Fitting a helical minibinder to a VRR-NUC domain

A protein surface built from strands, loops and the flank of a helix poses a mixed chemical problem: a partner must cover aromatic and aliphatic side chains while accommodating the backbone groups and charges beside them. The site considered here is such a surface, on a VRR-NUC domain protein from Veillonella, and its partner is a 68-residue minibinder. All structures and binding outcomes below come from computational prediction, and none has been measured.

Target sequence: MEWTEKEIEKRLTFNLKKEGCLVYKFISPNNAGVPDRIVIYPGGRVDFIELKTLSGRLSPLQARQIEKLKRIGANVDIVVGLAGADAYLEKVRDAISAARLSETSD

Starting binder sequence: SSEELKRYLSRIASKMEELESKGYEISEDFVELFKIFQSVADTPQAKNFLALAAQMEEMLDELLEALQ

Folding the sequences together gives this model.
Amino acid sequence: MEWTEKEIEKRLTFNLKKEGCLVYKFISPNNAGVPDRIVIYPGGRVDFIELKTLSGRLSPLQARQIEKLKRIGANVDIVVGLAGADAYLEKVRDAISAARLSETSD
Amino acid sequence: SSEELKRYLSRIASKMEELESKGYEISEDFVELFKIFQSVADTPQAKNFLALAAQMEEMLDELLEALQ
Repeated sequence: MEWTEKEIEKRLTFNLKKEGCLVYKFISPNNAGVPDRIVIYPGGRVDFIELKTLSGRLSPLQARQIEKLKRIGANVDIVVGLAGADAYLEKVRDAISAARLSETSD
Repeated sequence: SSEELKRYLSRIASKMEELESKGYEISEDFVELFKIFQSVADTPQAKNFLALAAQMEEMLDELLEALQ
């Protein structure tokens, strides 16, 4: 059973907020190709994420915009399906945990 | 840098005002992000927001162009 993008987004957003992240959307009809979600970690790290279903693919415009963001130093992740969303959440948990250990290991 | 983010803030504020004057309703998320930029502009974390500020400005430019 395939989850819709909206269902995956809702689950991911809820869990990211539980970890202490802020989550925002860029939605514009004239802004094709831009990653449409922003995740701000508790420490100020900023990720752009592109959420796709299992059948979704990056368009040439999306790929170009992602490379543009990476070139100026942005963190960009492509999150595919429910498994991708769960994997992304685990990366966020690991990054937050690593930051806390770095703060306390002295 | 802090100076760079502040330059983005100035341009973004001006563009959001122009869009509003043309009847466009700025999304709550854009307003909240703008407030976050203001709050971090004088902190070491300002550099983490430069790519986001640049992208927000580009989106505002595209909206303004569409309304011409």

In the starting model, binder helix 2 lies against target Y24 and F26, while helix 3 covers target I38, I40, V46 and F48 and reaches the helix bearing K68 and I72. Substitutions always refer to the binder, and each round modifies the best design so far, called the current lead.

In round 1, F30W+E62M merits attention because it is predicted to impair binding. Beforehand, binder F30 rests on target F26, and binder E62 grazes target N30 and N31. The variant cannot be placed reliably, so there are no new contacts to explain the loss, and the starting design is retained.

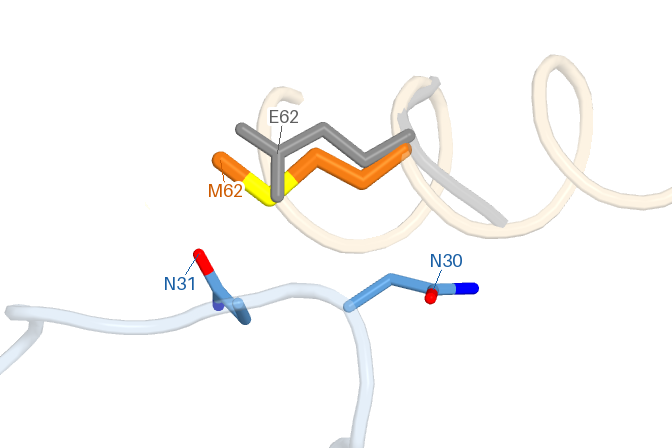
E62M overlaid on the earlier pose near target N30 and N31, with the old side chain in gray, the new one in orange and target residues in blue. These views use one predicted model apiece and draw its polar contacts as dashes; the description keeps to bonds found in a majority of the models.

For the D29H+L33P+L63V variant of round 2, predicted affinity falls sharply. In the current lead, binder D29 hydrogen-bonds to the backbone of target K25, binder L33 covers target Y24 and F26, and binder L63 skims a target loop. No dependable complex emerges. Proline lacks the amide hydrogen that a helix uses, making L33P a plausible but unisolated cause.

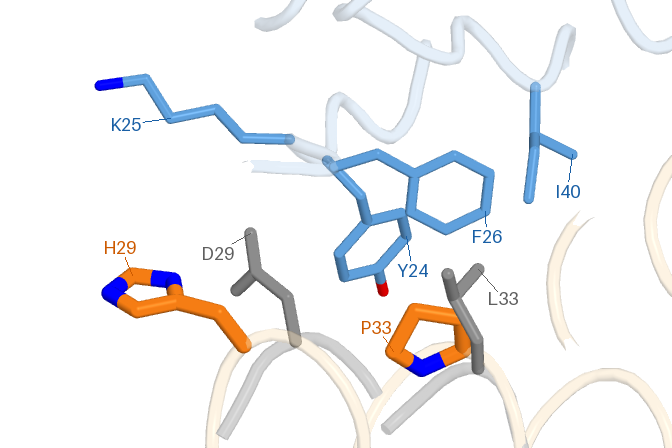
D29H+L33P overlaid on the earlier pose, with target Y24, K25, F26 and I40.

It would seem from round 3 that L52Y+E62Y leaves predicted affinity far lower. Binder L52 ordinarily sits among target F26, I38 and F48, whereas the variant has no well-defined placement. A larger ring bearing a hydroxyl may fit this nonpolar patch poorly, although E62Y could also contribute.

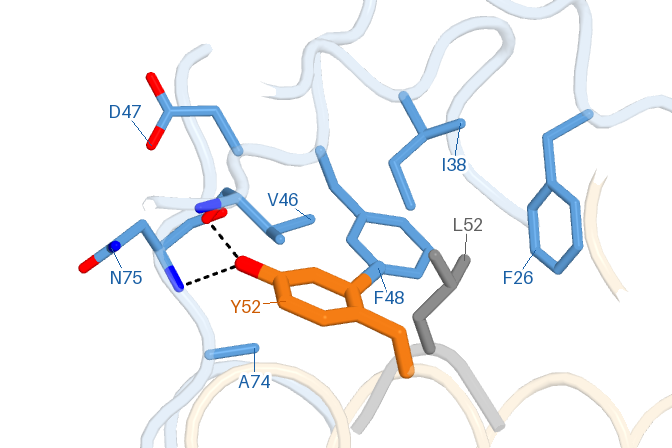
L52Y among target F26, I38, V46 and F48.

In round 4, the modelled interaction of the I36F+E62H variant loses much of its strength against the current lead. Binder I36, on helix 2, leans on target Y24, and phenylalanine might crowd that ring. Without a trustworthy model of the new complex, this remains conjecture.

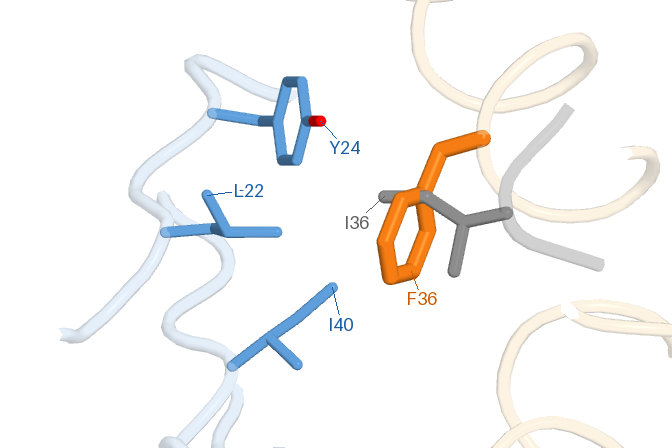
I36F beside target L22, Y24 and I40.

Round 5 modifies the binder through A51P+Q55V, and its predicted affinity rises. On helix 3, P51 meets target I72 and A74 as alanine does. Binder V55 retains glutamine's contacts with target F26 and F48 but gives up L69, and binder F30 leaves target F26. Valine may suit these nonpolar surroundings better than an amide, though the two substitutions cannot be separated. The variant becomes the current lead.

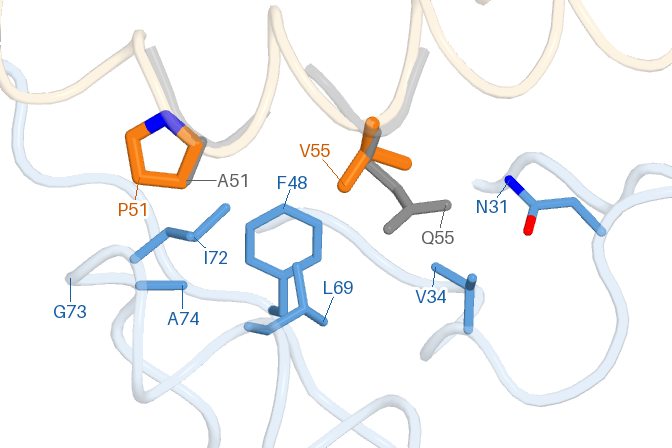
A51P+Q55V with target V34, F48, L69, I72 and A74.

In round 6, M59H+L60A+A66M is compared with the current lead, and its predicted binding is judged better. Binder H59 keeps methionine's contacts with target F26 and S28, loses N31 and adds a hydrogen bond to S28, a possible source of the gain. Binder position 60 stays free of lasting contact, position 66 still only brushes target N30, and binder L52 slips off target F26. All three substitutions are carried forward.

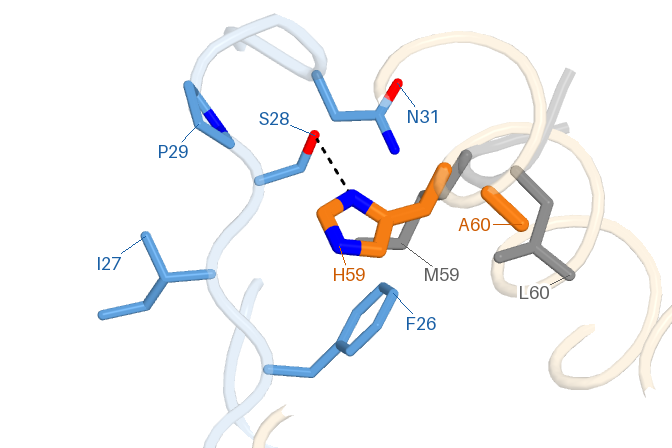
M59H+L60A near target F26, S28 and N31.

P51K+V55F, in round 7, is of interest because it is predicted to impair binding severely. Binder P51 lies against target I72 and A74, and binder V55 against target F26 and F48, but the variant finds no convincing arrangement. These compact residues may occupy spaces unsuited to a long charged chain and a bulky ring.

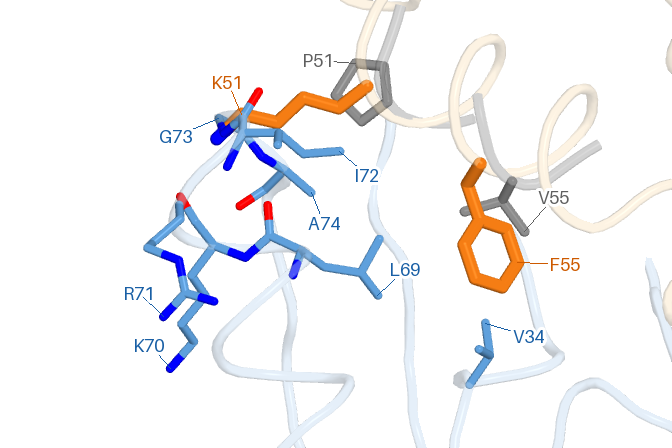
P51K+V55F overlaid on the earlier pose, with target V34, L69, I72 and A74.

For the I36N+E58P variant of round 8, expected affinity drops steeply. In the current lead, binder I36 touches target Y24 and I40, and binder E58 forms a salt bridge with target K68. The new complex is unresolved. Asparagine brings polarity to a hydrophobic contact, while proline removes the charge and may distort helix 3, so either could be responsible.

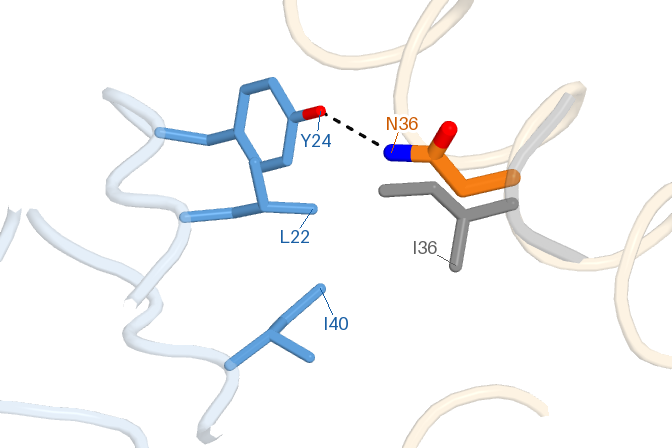
I36N with target L22, Y24 and I40.

In round 9, E25K+Q45V appears to leave predicted affinity higher. Binder position 25, in a loop, makes no persistent contact with either charge. On helix 3, Q45 rests on target G44, whereas V45 only skims target G43 and G44. Further along, binder L52 regains target F26 and binder V55 acquires target V34, suggesting that the helix settles differently. Both substitutions enter the current lead.

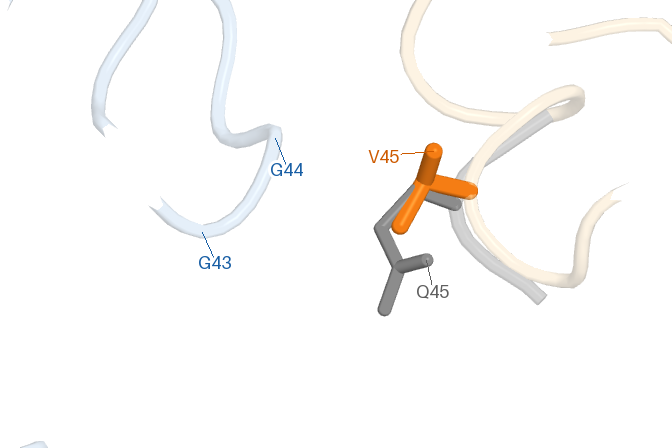
Q45V beside target G43 and G44.

The computed interaction of the Y8A+E62A variant, in round 10, loses strength against the current lead. Binder E62 by now makes a backbone hydrogen bond with target S28 and contacts A32. Alanine meets target N30 instead, and binder L52 loses target F26. Binder Y8, on helix 1, has no stable target contact, but removing its ring could loosen the binder's own fold.

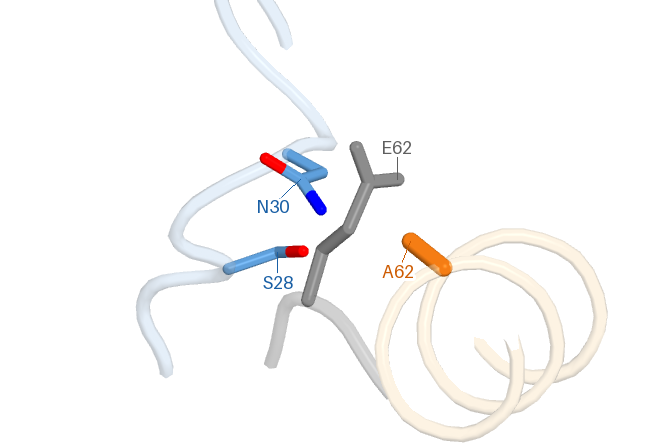
E62A near target S28 and N30, with the old binder overlaid on the new pose.

Round 11 alters the binder through S27F+E58Q, and its predicted affinity falls. The binder's new loop residue F27 reaches target F26, which serine does not, but neutral Q58 forfeits the salt bridge to target K68. One reading is that the added aromatic contact fails to repay the lost charge pair.

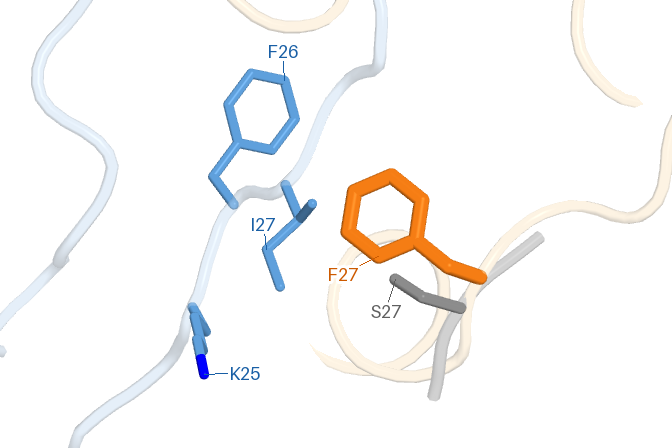
S27F beside target K25, F26 and I27.

When V45Q+F49W is assessed against the current lead in round 12, its predicted binding is judged far worse. Binder F49 normally covers target I40 and V46, and the variant cannot be positioned with confidence. Since glutamine at binder position 45 is accommodated in earlier leads, the larger tryptophan is the likelier cause.

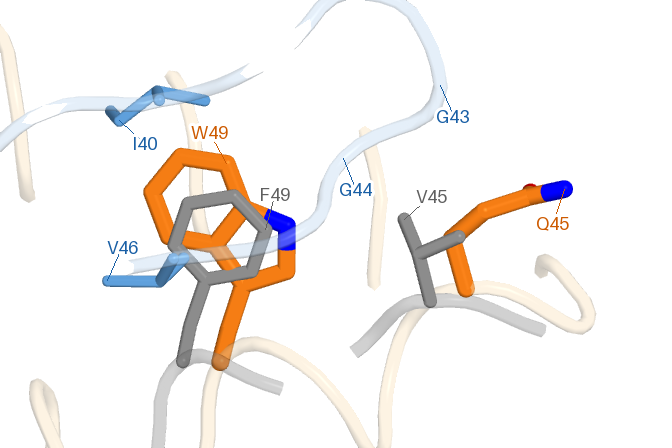
V45Q+F49W with target I40, G43, G44 and V46.

E32V+V45N, in round 13, deserves a look because it is predicted to weaken binding greatly. Binder E32 lies along target Y24, and binder V45 lightly meets target G43 and G44. The variant yields no reliable contacts to explain the loss, though both incoming residues are relatively poor helix formers.

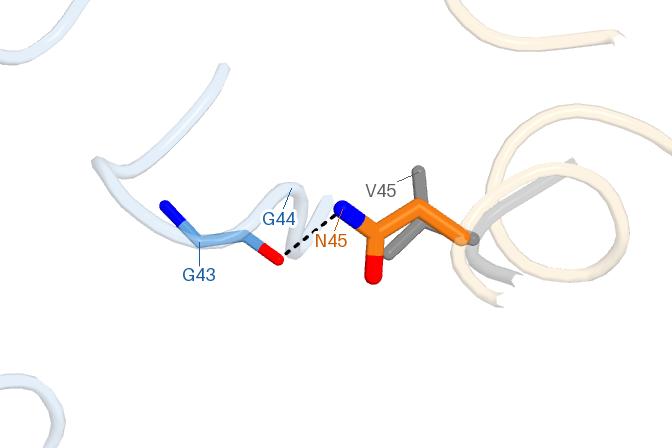
V45N beside target G43 and G44.

For the D29V+M56K variant of round 14, computed affinity falls far below that of the current lead. Its placement is uncertain, but valine's side chain cannot reproduce the hydrogen bond from binder D29 to the backbone of target K25. Lysine, meanwhile, puts a charge where binder M56 meets the ring of target F26. Either change could be costly.

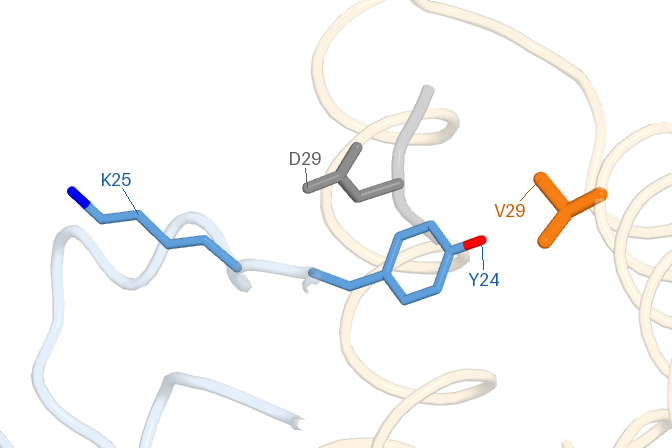
D29V overlaid on the earlier pose, with target Y24 and K25.

Round 15 suggests that N48H+L52I+E62D leaves predicted affinity much lower. In the current lead, binder N48 hydrogen-bonds to the backbone of target G44, binder L52 sits in the hydrophobic patch, and binder E62 engages target S28 and A32. No credible complex results. The substitutions broadly preserve polarity, which hints that length and branching matter at one or more of these positions.

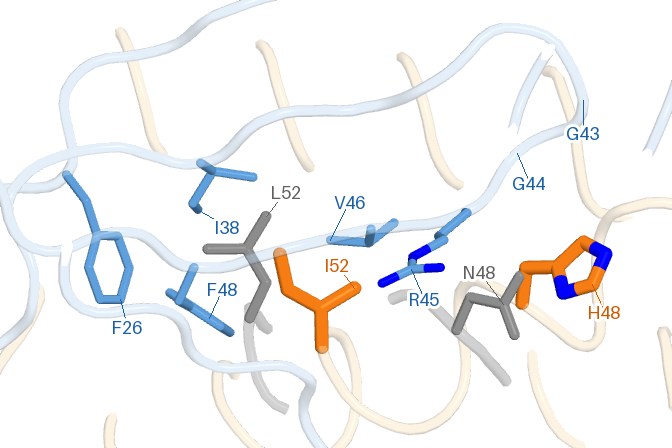
N48H+L52I with target F26, I38, G44 and F48.

In round 16, the modelled interaction of the V45L+E62L variant is weaker than that of the current lead. Binder L45 meets target G44 more fully than valine, but binder L62 trades target S28 and A32 for a glancing contact with N31, and binder I36 loses target I40. These losses may outweigh the extra packing.

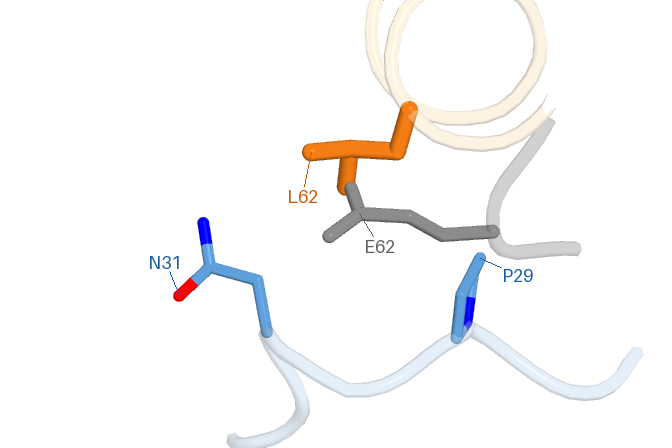
E62L near target P29 and N31, with the old binder overlaid on the new pose.

It is through D29M+E32I+L33W that round 17 modifies the binder, and its predicted affinity falls heavily. All three original residues lie against target Y24, and the variant has no settled position. Loss of the aspartate's hydrogen bond and crowding by tryptophan are both reasonable explanations.

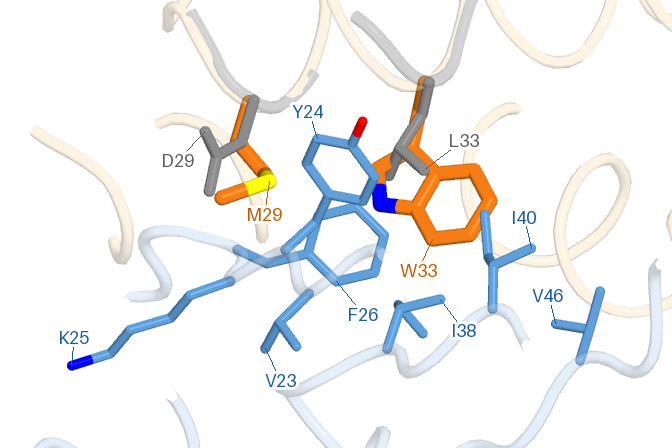
D29M+L33W overlaid on the earlier pose, with target Y24, K25, F26 and I40.

Weighed against the current lead in round 18, A41P+L63S+E65A is predicted to bind less well. Binder L63 covers target F26, whereas serine only grazes target P29, and binder position 65 loses its own faint contact with that proline. Binder position 41 makes no lasting contact in either form, though proline there might disturb helix 2.

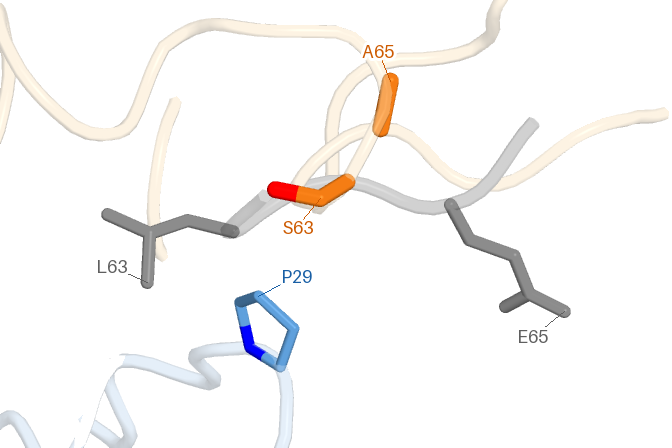
L63S+E65A near target P29, with the old binder overlaid on the new pose.

E62A+L63I, in round 19, merits attention because it leaves predicted binding about where it was. Both new residues rest on target P29, replacing the contacts of binder E62 with target S28 and A32 and of binder L63 with target F26. This end of helix 3 seems able to engage the loop in more than one way, which cautions against blaming E62A alone in round 10. The current lead is retained.

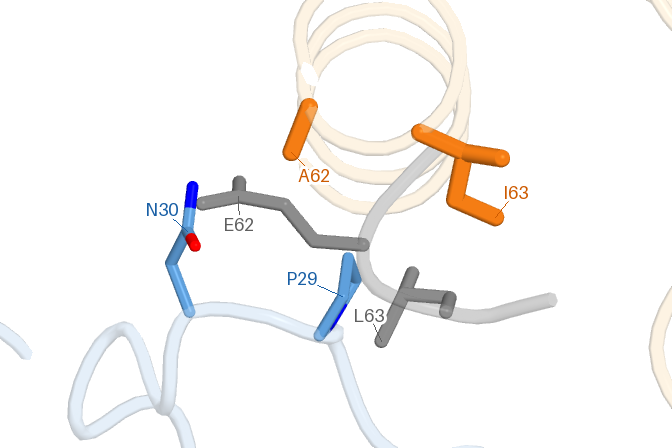
E62A+L63I near target P29 and N30, with the old binder overlaid on the new pose.

The best design overall is that of round 9, which carries E25K+Q45V+A51P+Q55V+M59H+L60A+A66M. It is predicted to bind far better than the starting design, and its interface is modelled with confidence.

Final binder sequence: SSEELKRYLSRIASKMEELESKGYKISEDFVELFKIFQSVADTPVAKNFLPLAAVMEEHADELLEMLQ

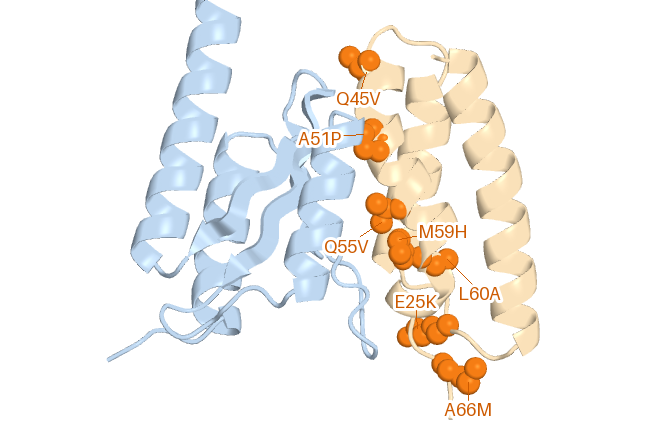
The whole final complex, with the target in pale blue, the binder in pale orange and side chains that differ from the start as orange spheres.

Because every round combines substitutions, the preferences of individual positions are inferences. The predictions favor a closely fitted hydrophobic centre on binder helix 3: F49 against target I40 and V46, L52 against target F26, I38 and F48, and M56 against target F26. Compact nonpolar residues complete it, with binder P51 on target I72 and A74 and binder V55 on target V34 and F48. On helix 2, they favor keeping binder E32, L33 and I36 around target Y24.

At the margins, the favored residues are polar: binder D29 and N48 for the backbone of target K25 and G44 respectively, and acidic binder E58 for target K68. Histidine suits binder position 59, although in the final model it lies on target A32 and V34 without its earlier hydrogen bond. Binder positions 62 and 63 allow some latitude, apparently when loop contact is maintained. The predictions disfavor larger aromatics at binder positions 33, 36, 49, 52 and 55, new charge or polarity in the hydrophobic centre, and loss of the polar anchors at 29, 48 and 58. Proline calls for judgement by position, since it accompanies a predicted gain at binder position 51 but losses at 33, 41 and 58.